User: How can a small protein grip an exposed strand edge beside a helix, where backbone groups need hydrogen bonds and nonpolar patches lie among charged side chains? The target is a bacterial ATP-dependent 6-phosphofructokinase, and the binder is a 64-residue minibinder.

Target: MRKLAVLTSGGDSPGMNAAVRAAVRRAHFHEVQMFGVYHGYEGLMRGDIKEMSLGSVGDIIQRGGTILYSARSEAFKTEAGQQRAVEQLRAHEIEGLIVIGGDGSFRGAQKLTEKGFPTIGVPGTIDNDIPCTDFTIGFDTALNTVVEAIDKIRDTATSHERTYIIEVMGRDAGDLALWAGLAAGAESIMIPEASQDMDDIIERLHAGQRRGKKHSIIIVAEGVGSAASYAEAITKETGWETRVTVLGHIQRGGSPTAMDRMLASRMGAAAVDLLLEGKQDRMVGVQNNQIVDVDFQEALAKKHQLDLSIYQLARTLSI

Starting binder: MKKYKIKLNDKWYDMEVDYGKESAIVNKDNGKLSYEIDMAPKDEEDLKIKLRDYFKGFSVIIKE

Modelled complex:
Amino acid sequence: MRKLAVLTSGGDSPGMNAAVRAAVRRAHFHEVQMFGVYHGYEGLMRGDIKEMSLGSVGDIIQRGGTILYSARSEAFKTEAGQQRAVEQLRAHEIEGLIVIGGDGSFRGAQKLTEKGFPTIGVPGTIDNDIPCTDFTIGFDTALNTVVEAIDKIRDTATSHERTYIIEVMGRDAGDLALWAGLAAGAESIMIPEASQDMDDIIERLHAGQRRGKKHSIIIVAEGVGSAASYAEAITKETGWETRVTVLGHIQRGGSPTAMDRMLASRMGAAAVDLLLEGKQDRMVGVQNNQIVDVDFQEALAKKHQLDLSIYQLARTLSI
Amino acid sequence: MKKYKIKLNDKWYDMEVDYGKESAIVNKDNGKLSYEIDMAPKDEEDLKIKLRDYFKGFSVIIKE
């Protein structure tokens, strides 16, 4: 292979630029041309494809967001759109594509592979919800953002006896909520992977009140439902003022942590190596601190699993 | 910051929206329950769509 391309797709995830940088630099090390596809699959269909030099990725390892941008594309969901995307890649003589994104981005890559175009996926999402990898690029950065937000909320708690309900991202995965809740010492953590027991939550709040706590913190993963669904009951049963904070888009922002830069660098380089080895239709992942690759079909067919022993630990530490 | 009233089921609340900061703050009348929601509304139409989605299961009415 002499020419490869890379795109970023889906929501922003800190470390996407580090992964792009690694892909560009690894390709150049092997005397392979790397092309950036701008605006994801939409830009791919339009031919928004430009060769990248080493200078194109200078000083971006620490940058949040993505220098390639992304865009939703309804047209790419059609057979005609997918065929146009392949035609653009072939017109540029590109022989393989690296897709950085989540599960939806990987399903898009599979459509191109079904048309005979080699693709490799790199998991770039804050949700940490992709099977066959222990971590996704951006999860650690989002985790630290959530913990910092919780700490700031705790530090500004100046009125007596208040409940803070903090809703965090994760789609249908509880990873962000669980890890942030444990790291920040939340009284209760609500995740989609576990049953919600309002009586237990209320009793935990009351136990804290009896021990003289000045405030209480409940973390709610968005996959459970909106925090509003619980807020009125908690206010009524505790008698405390309740503040609901939905953190929203700040969870996708920020400069990537050292952990995310390391993961992105390892995965981005491995994606190039896989294409040069003649592999396709695979995701790069990390398992037990080893870079691995798995079939897209295997990765996308499995259900992401959360270690519920961590959830039970968090419950015992919230006394 | 733009000010609204929002009705959630049978009760009205004051709501403030900062389109520059991409947030909405909903306060209950007696101050016992409040919301601060980062939903990035682009304009009033987008705000209405996002608030109804967030508060689904509620009857939602928004008034300037």

Model: The binder's fourth strand pairs with the target's backbone at T242, V244 and V246, while its helix brings Y54 and F55 against target A228. All structures and outcomes here are computed, so they are plausible but untested. Each step is compared with the working design, the best so far.

User: What's Y54H likely to do to binding?

Model: Likely diminish it. Binder Y54 hydrogen-bonds to target E167 and the A227 backbone while resting against S226, A228 and V246. Histidine gives no reliable pose, perhaps because it is too short to do both jobs.

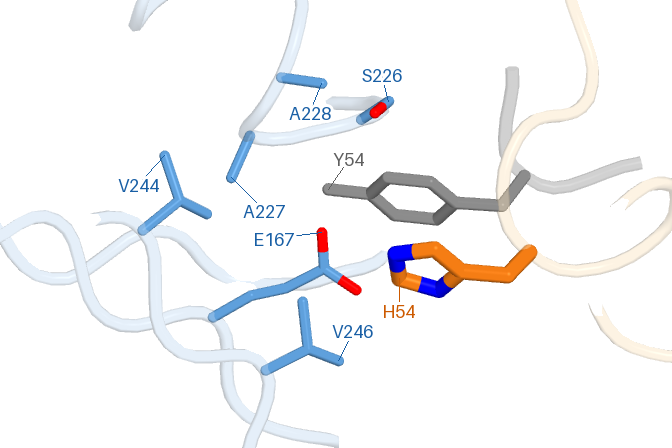
Y54H near target E167, A228 and V246, with the old side chain gray, the new one orange and target residues blue. The close-ups each come from a single predicted structure, whose polar contacts are dashed; the description keeps to bonds found in a majority of the models.

User: Suppose G31S, L33E, Y35R and Y54L were introduced. What would happen?

Model: Binding would probably weaken, and the pose becomes uncertain. Binder G31 only grazes target E241, but L33 and Y35 cover nonpolar surface at A231 and V244. Both become charged while Y54 loses its hydroxyl, so blame can't be assigned.

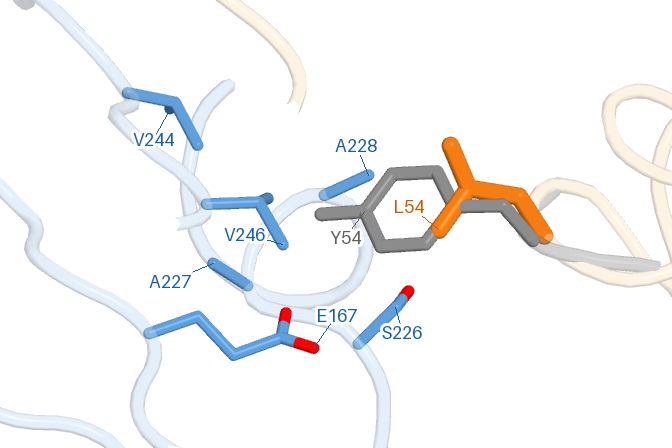
Y54L on the earlier pose, near target E167, A228 and V246.

User: Say whether L33R, E36N, I37V and A40S together raise binding.

Model: They don't; predicted binding falls, with no dependable placement. Arginine puts a charge where binder L33 meets target A231, E232 and T242, and valine shortens the side chain against V246. Changes at strand-pairing E36 and peripheral A40 could also matter.

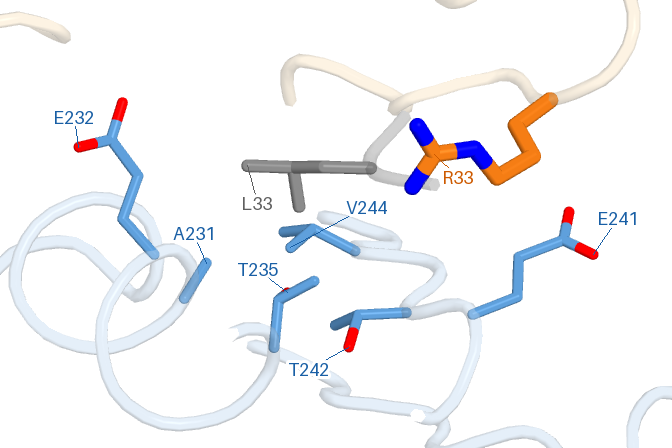
L33R on the earlier pose, near target A231, E232 and T242.

User: What are I37K and D38S likely to do?

Model: Likely diminish binding. Binder I37 lies against target V246, while D38 bonds to the V246 and H249 backbones. The variant has no clear pose. Lysine seems a poor partner for valine, but neither mutation is isolated.

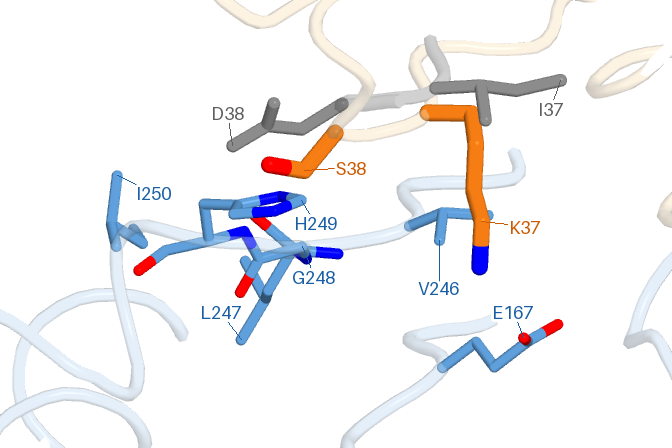
I37K and D38S on the earlier pose, near target V246 and H249.

User: Suppose K32R and L33E were introduced.

Model: Binding would probably weaken, leaving the pose unresolved. Binder K32 bonds to the backbones of target G239 and T242, and arginine keeps its charge. Glutamate at 33 is the likelier problem, replacing a nonpolar contact with an acid beside target E232.

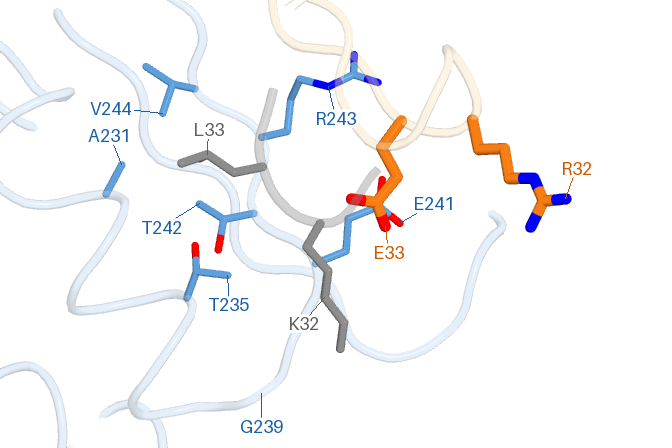
K32R and L33E on the earlier pose, near target A231, G239 and T242.

User: Say whether E36I raises binding.

Model: It doesn't; it is predicted to lower it, and no trustworthy pose remains. Binder E36 pairs with target V244 and V246 through its backbone, which isoleucine could also do, so the contacts don't explain this.

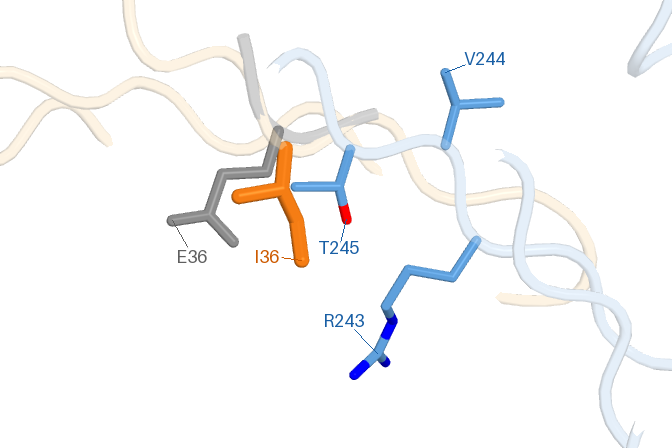
E36I near target R243, V244 and T245.

User: What are K32N and L33A likely to do?

Model: Likely reduce binding, with the binder's placement in doubt. Asparagine may not reach target G239 as lysine does, and alanine would cover little of A231 and T242. Either could be responsible.

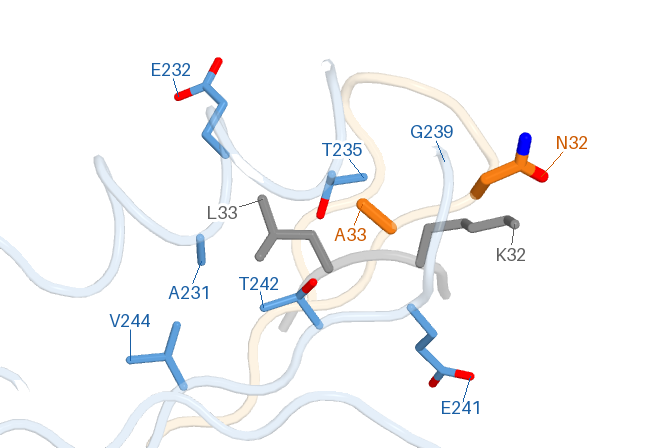
K32N and L33A near target A231, G239 and T242.

User: Suppose Y35F and F58R were introduced.

Model: Binding would probably weaken, and no firm pose emerges. Binder Y35 and F58 both touch target A228. Position 35 loses only a hydroxyl, whereas 58 trades a ring for a charge, which may suit alanine poorly. Their effects aren't separated.

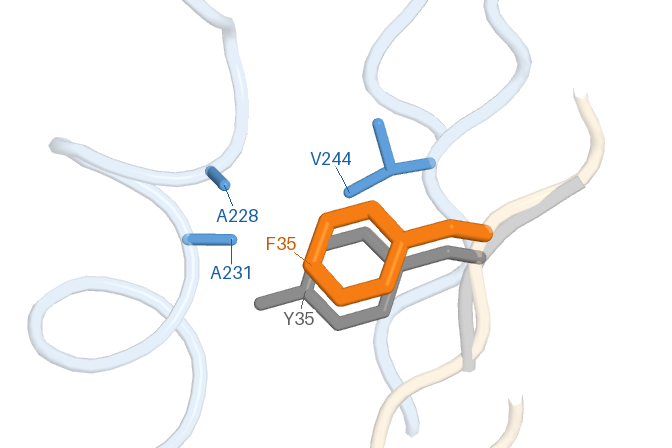
Y35F near target A228, A231 and V244.

User: Say whether Y13F and D38E raise binding.

Model: They don't; predicted binding is flat, so neither is kept. Binder position 13 loses a faint contact with target E232. E38 keeps the V246 backbone bond and touches L247 but loses G248 and H249, suggesting those contacts are dispensable here.

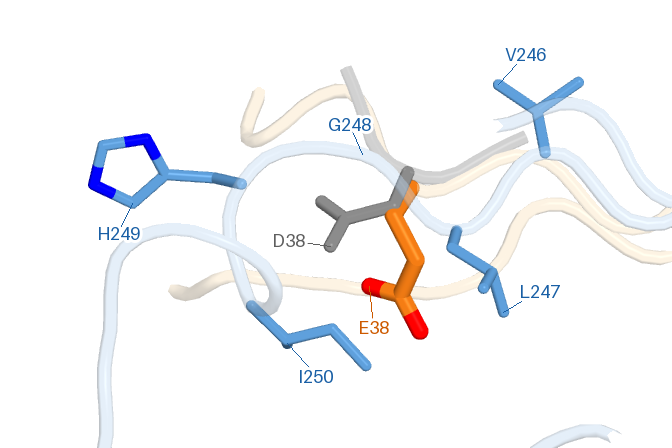
D38E near target V246, L247 and H249.

User: What's L33Q likely to do?

Model: Likely diminish binding, with no convincing pose. This isolates binder position 33. Glutamine is uncharged and similar in size, so the patch around target A231 and T242 appears to prefer a nonpolar side chain.

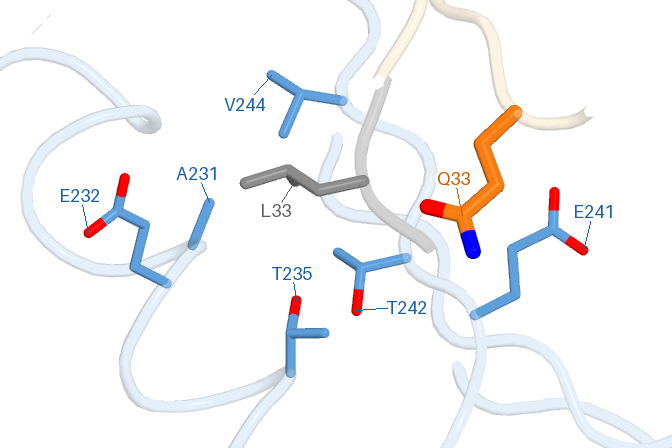
L33Q on the earlier pose, near target A231, E232 and T242.

User: Suppose I37A and D38Q were introduced.

Model: Binding would probably weaken, and the pose is again unsettled. Alanine removes most of the side chain against target V246. Since the similarly shaped glutamate was tolerated at binder position 38, I37A is the stronger suspect, though unproven.

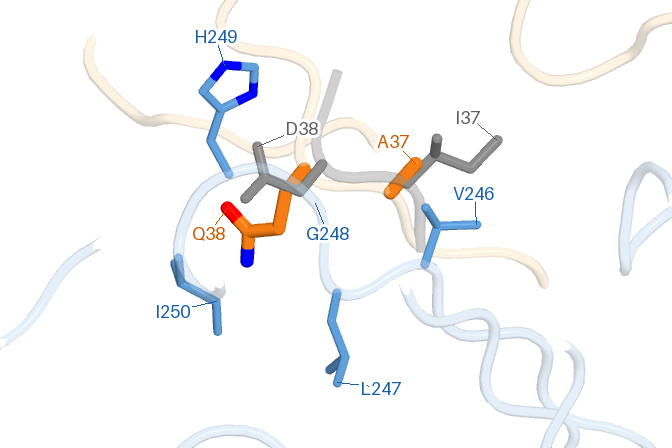
I37A and D38Q near target V246, L247 and H249.

User: Say whether K28A, E36D, D38S and E64S raise binding.

Model: They do, by a large predicted margin, and this becomes the working design. Binder D36 keeps the pairing with target V244 and V246. S38 keeps the V246 bond and bonds to the L247 backbone in place of H249's, while K32 gains contact with T235. Positions 28 and 64 make no lasting target contact. No single mutation can be credited, but D38S also appeared in the weaker I37K variant, which points to lysine as the problem there.

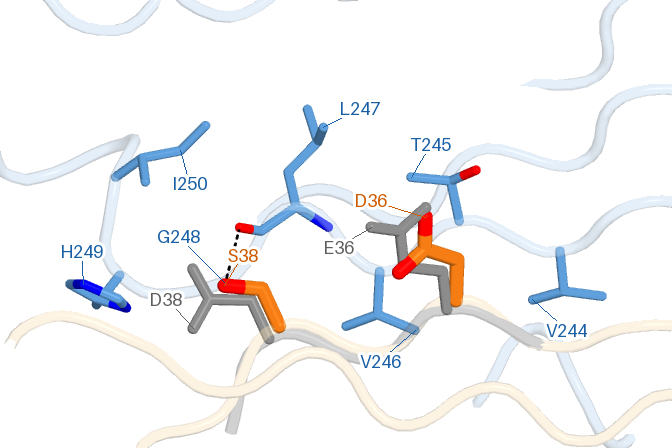
E36D and D38S near target V244, V246 and L247.

User: What are K7R and I25N likely to do?

Model: Likely enhance binding, and both join the working design. These binder strand positions have no persistent target contact before or after, so the interface doesn't explain the gain.

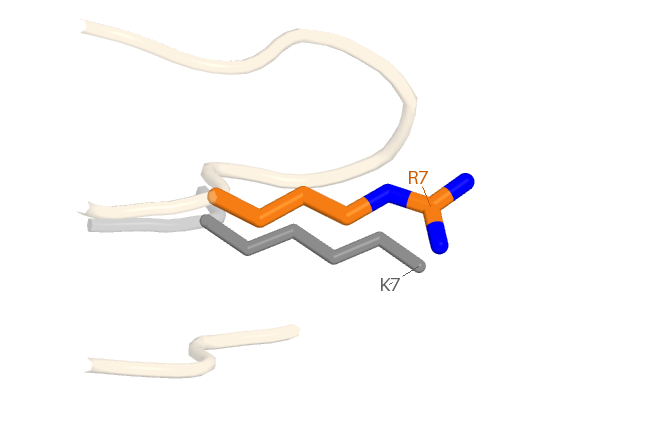
K7R, with no target residue close enough to draw.

User: Suppose S34A, I37L, Y54F and F58Q were introduced.

Model: Binding would probably weaken greatly, with no credible pose. In the working design, binder S34 hydrogen-bonds to target R243, and Y54 to E167. Both lose their hydroxyls, while the side chains at 37 and 58, against V246 and A228, also change. The damage may be shared.

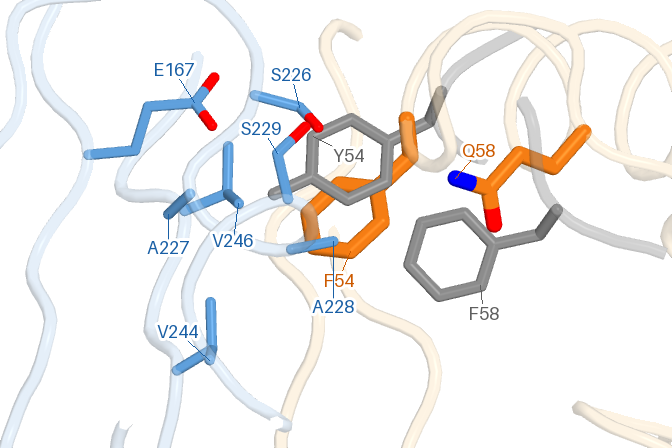
Y54F and F58Q on the earlier pose, near target E167, A228 and V246.

User: Say whether L8Q, N9R, K32R and Y35Q raise binding.

Model: They don't; predicted binding drops sharply and the pose is indeterminate. Binder L8 and N9 only brush target E232, and K32 meets T235 and G239. Losing the Y35 ring from A228, A231 and V244 is a plausible cause, but it isn't isolated.

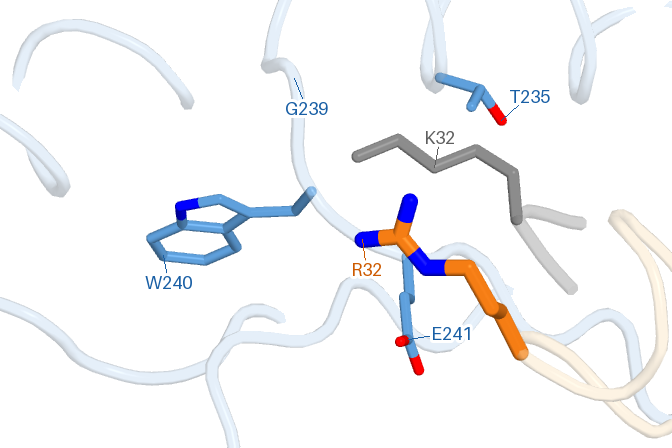
K32R on the earlier pose, near target T235 and G239.

User: What's K50R likely to do?

Model: Likely diminish binding greatly. Neither residue at this binder helix position holds a target contact, yet nearby Y54 loses its close fit against target E167 and its bond to the A228 backbone. Arginine may disturb the tyrosine indirectly.

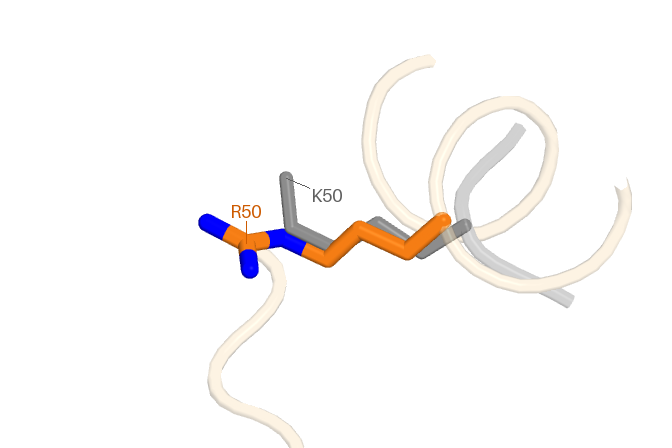
K50R, with no target residue close enough to draw.

User: Suppose A40E were introduced.

Model: Binding would likely improve, and the mutation is kept. Alanine in this binder loop has no stable contact in the working design, whereas glutamate reaches target H249. Its length probably extends the interface, and an acid may suit histidine, although no salt bridge is predicted.

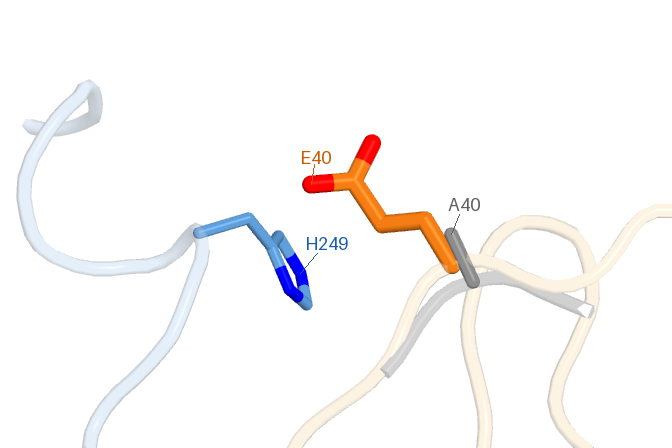
A40E beside target H249.

User: Which design is best overall?

Model: The one carrying K7R, I25N, K28A, E36D, D38S, A40E and E64S. It has a confidently modelled interface and far better predicted binding than the start.

Final binder: MKKYKIRLNDKWYDMEVDYGKESANVNADNGKLSYDISMEPKDEEDLKIKLRDYFKGFSVIIKS

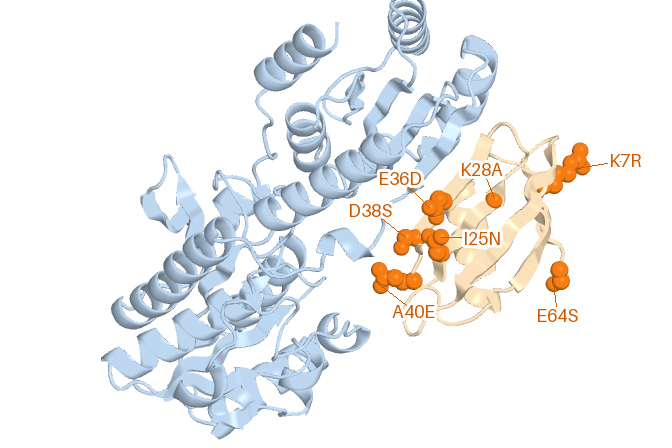
The final complex, with the target pale blue, the binder pale orange and side chains that differ from the start as orange spheres.

User: What does this target want from a binder?

Model: The predictions favor backbone pairing from binder positions 32, 34, 36 and 38 to target T242, V244 and V246. Between them, they favor leucine at 33 against A231 and, on evidence from combined mutations only, tyrosine at 35 against V244 and isoleucine at 37 against V246.

They also favor tyrosine at binder position 54, bonding to target E167 while its ring joins F55 and F58 around A228. Glutamate at 40 suits target H249. The short, polar D36 and S38 belong to the best design, though their individual contributions are unknown.

The predictions argue against polar or charged residues at binder position 33, isoleucine at 36, histidine at 54 and arginine at 50, where even a conservative change without direct target contact appears costly.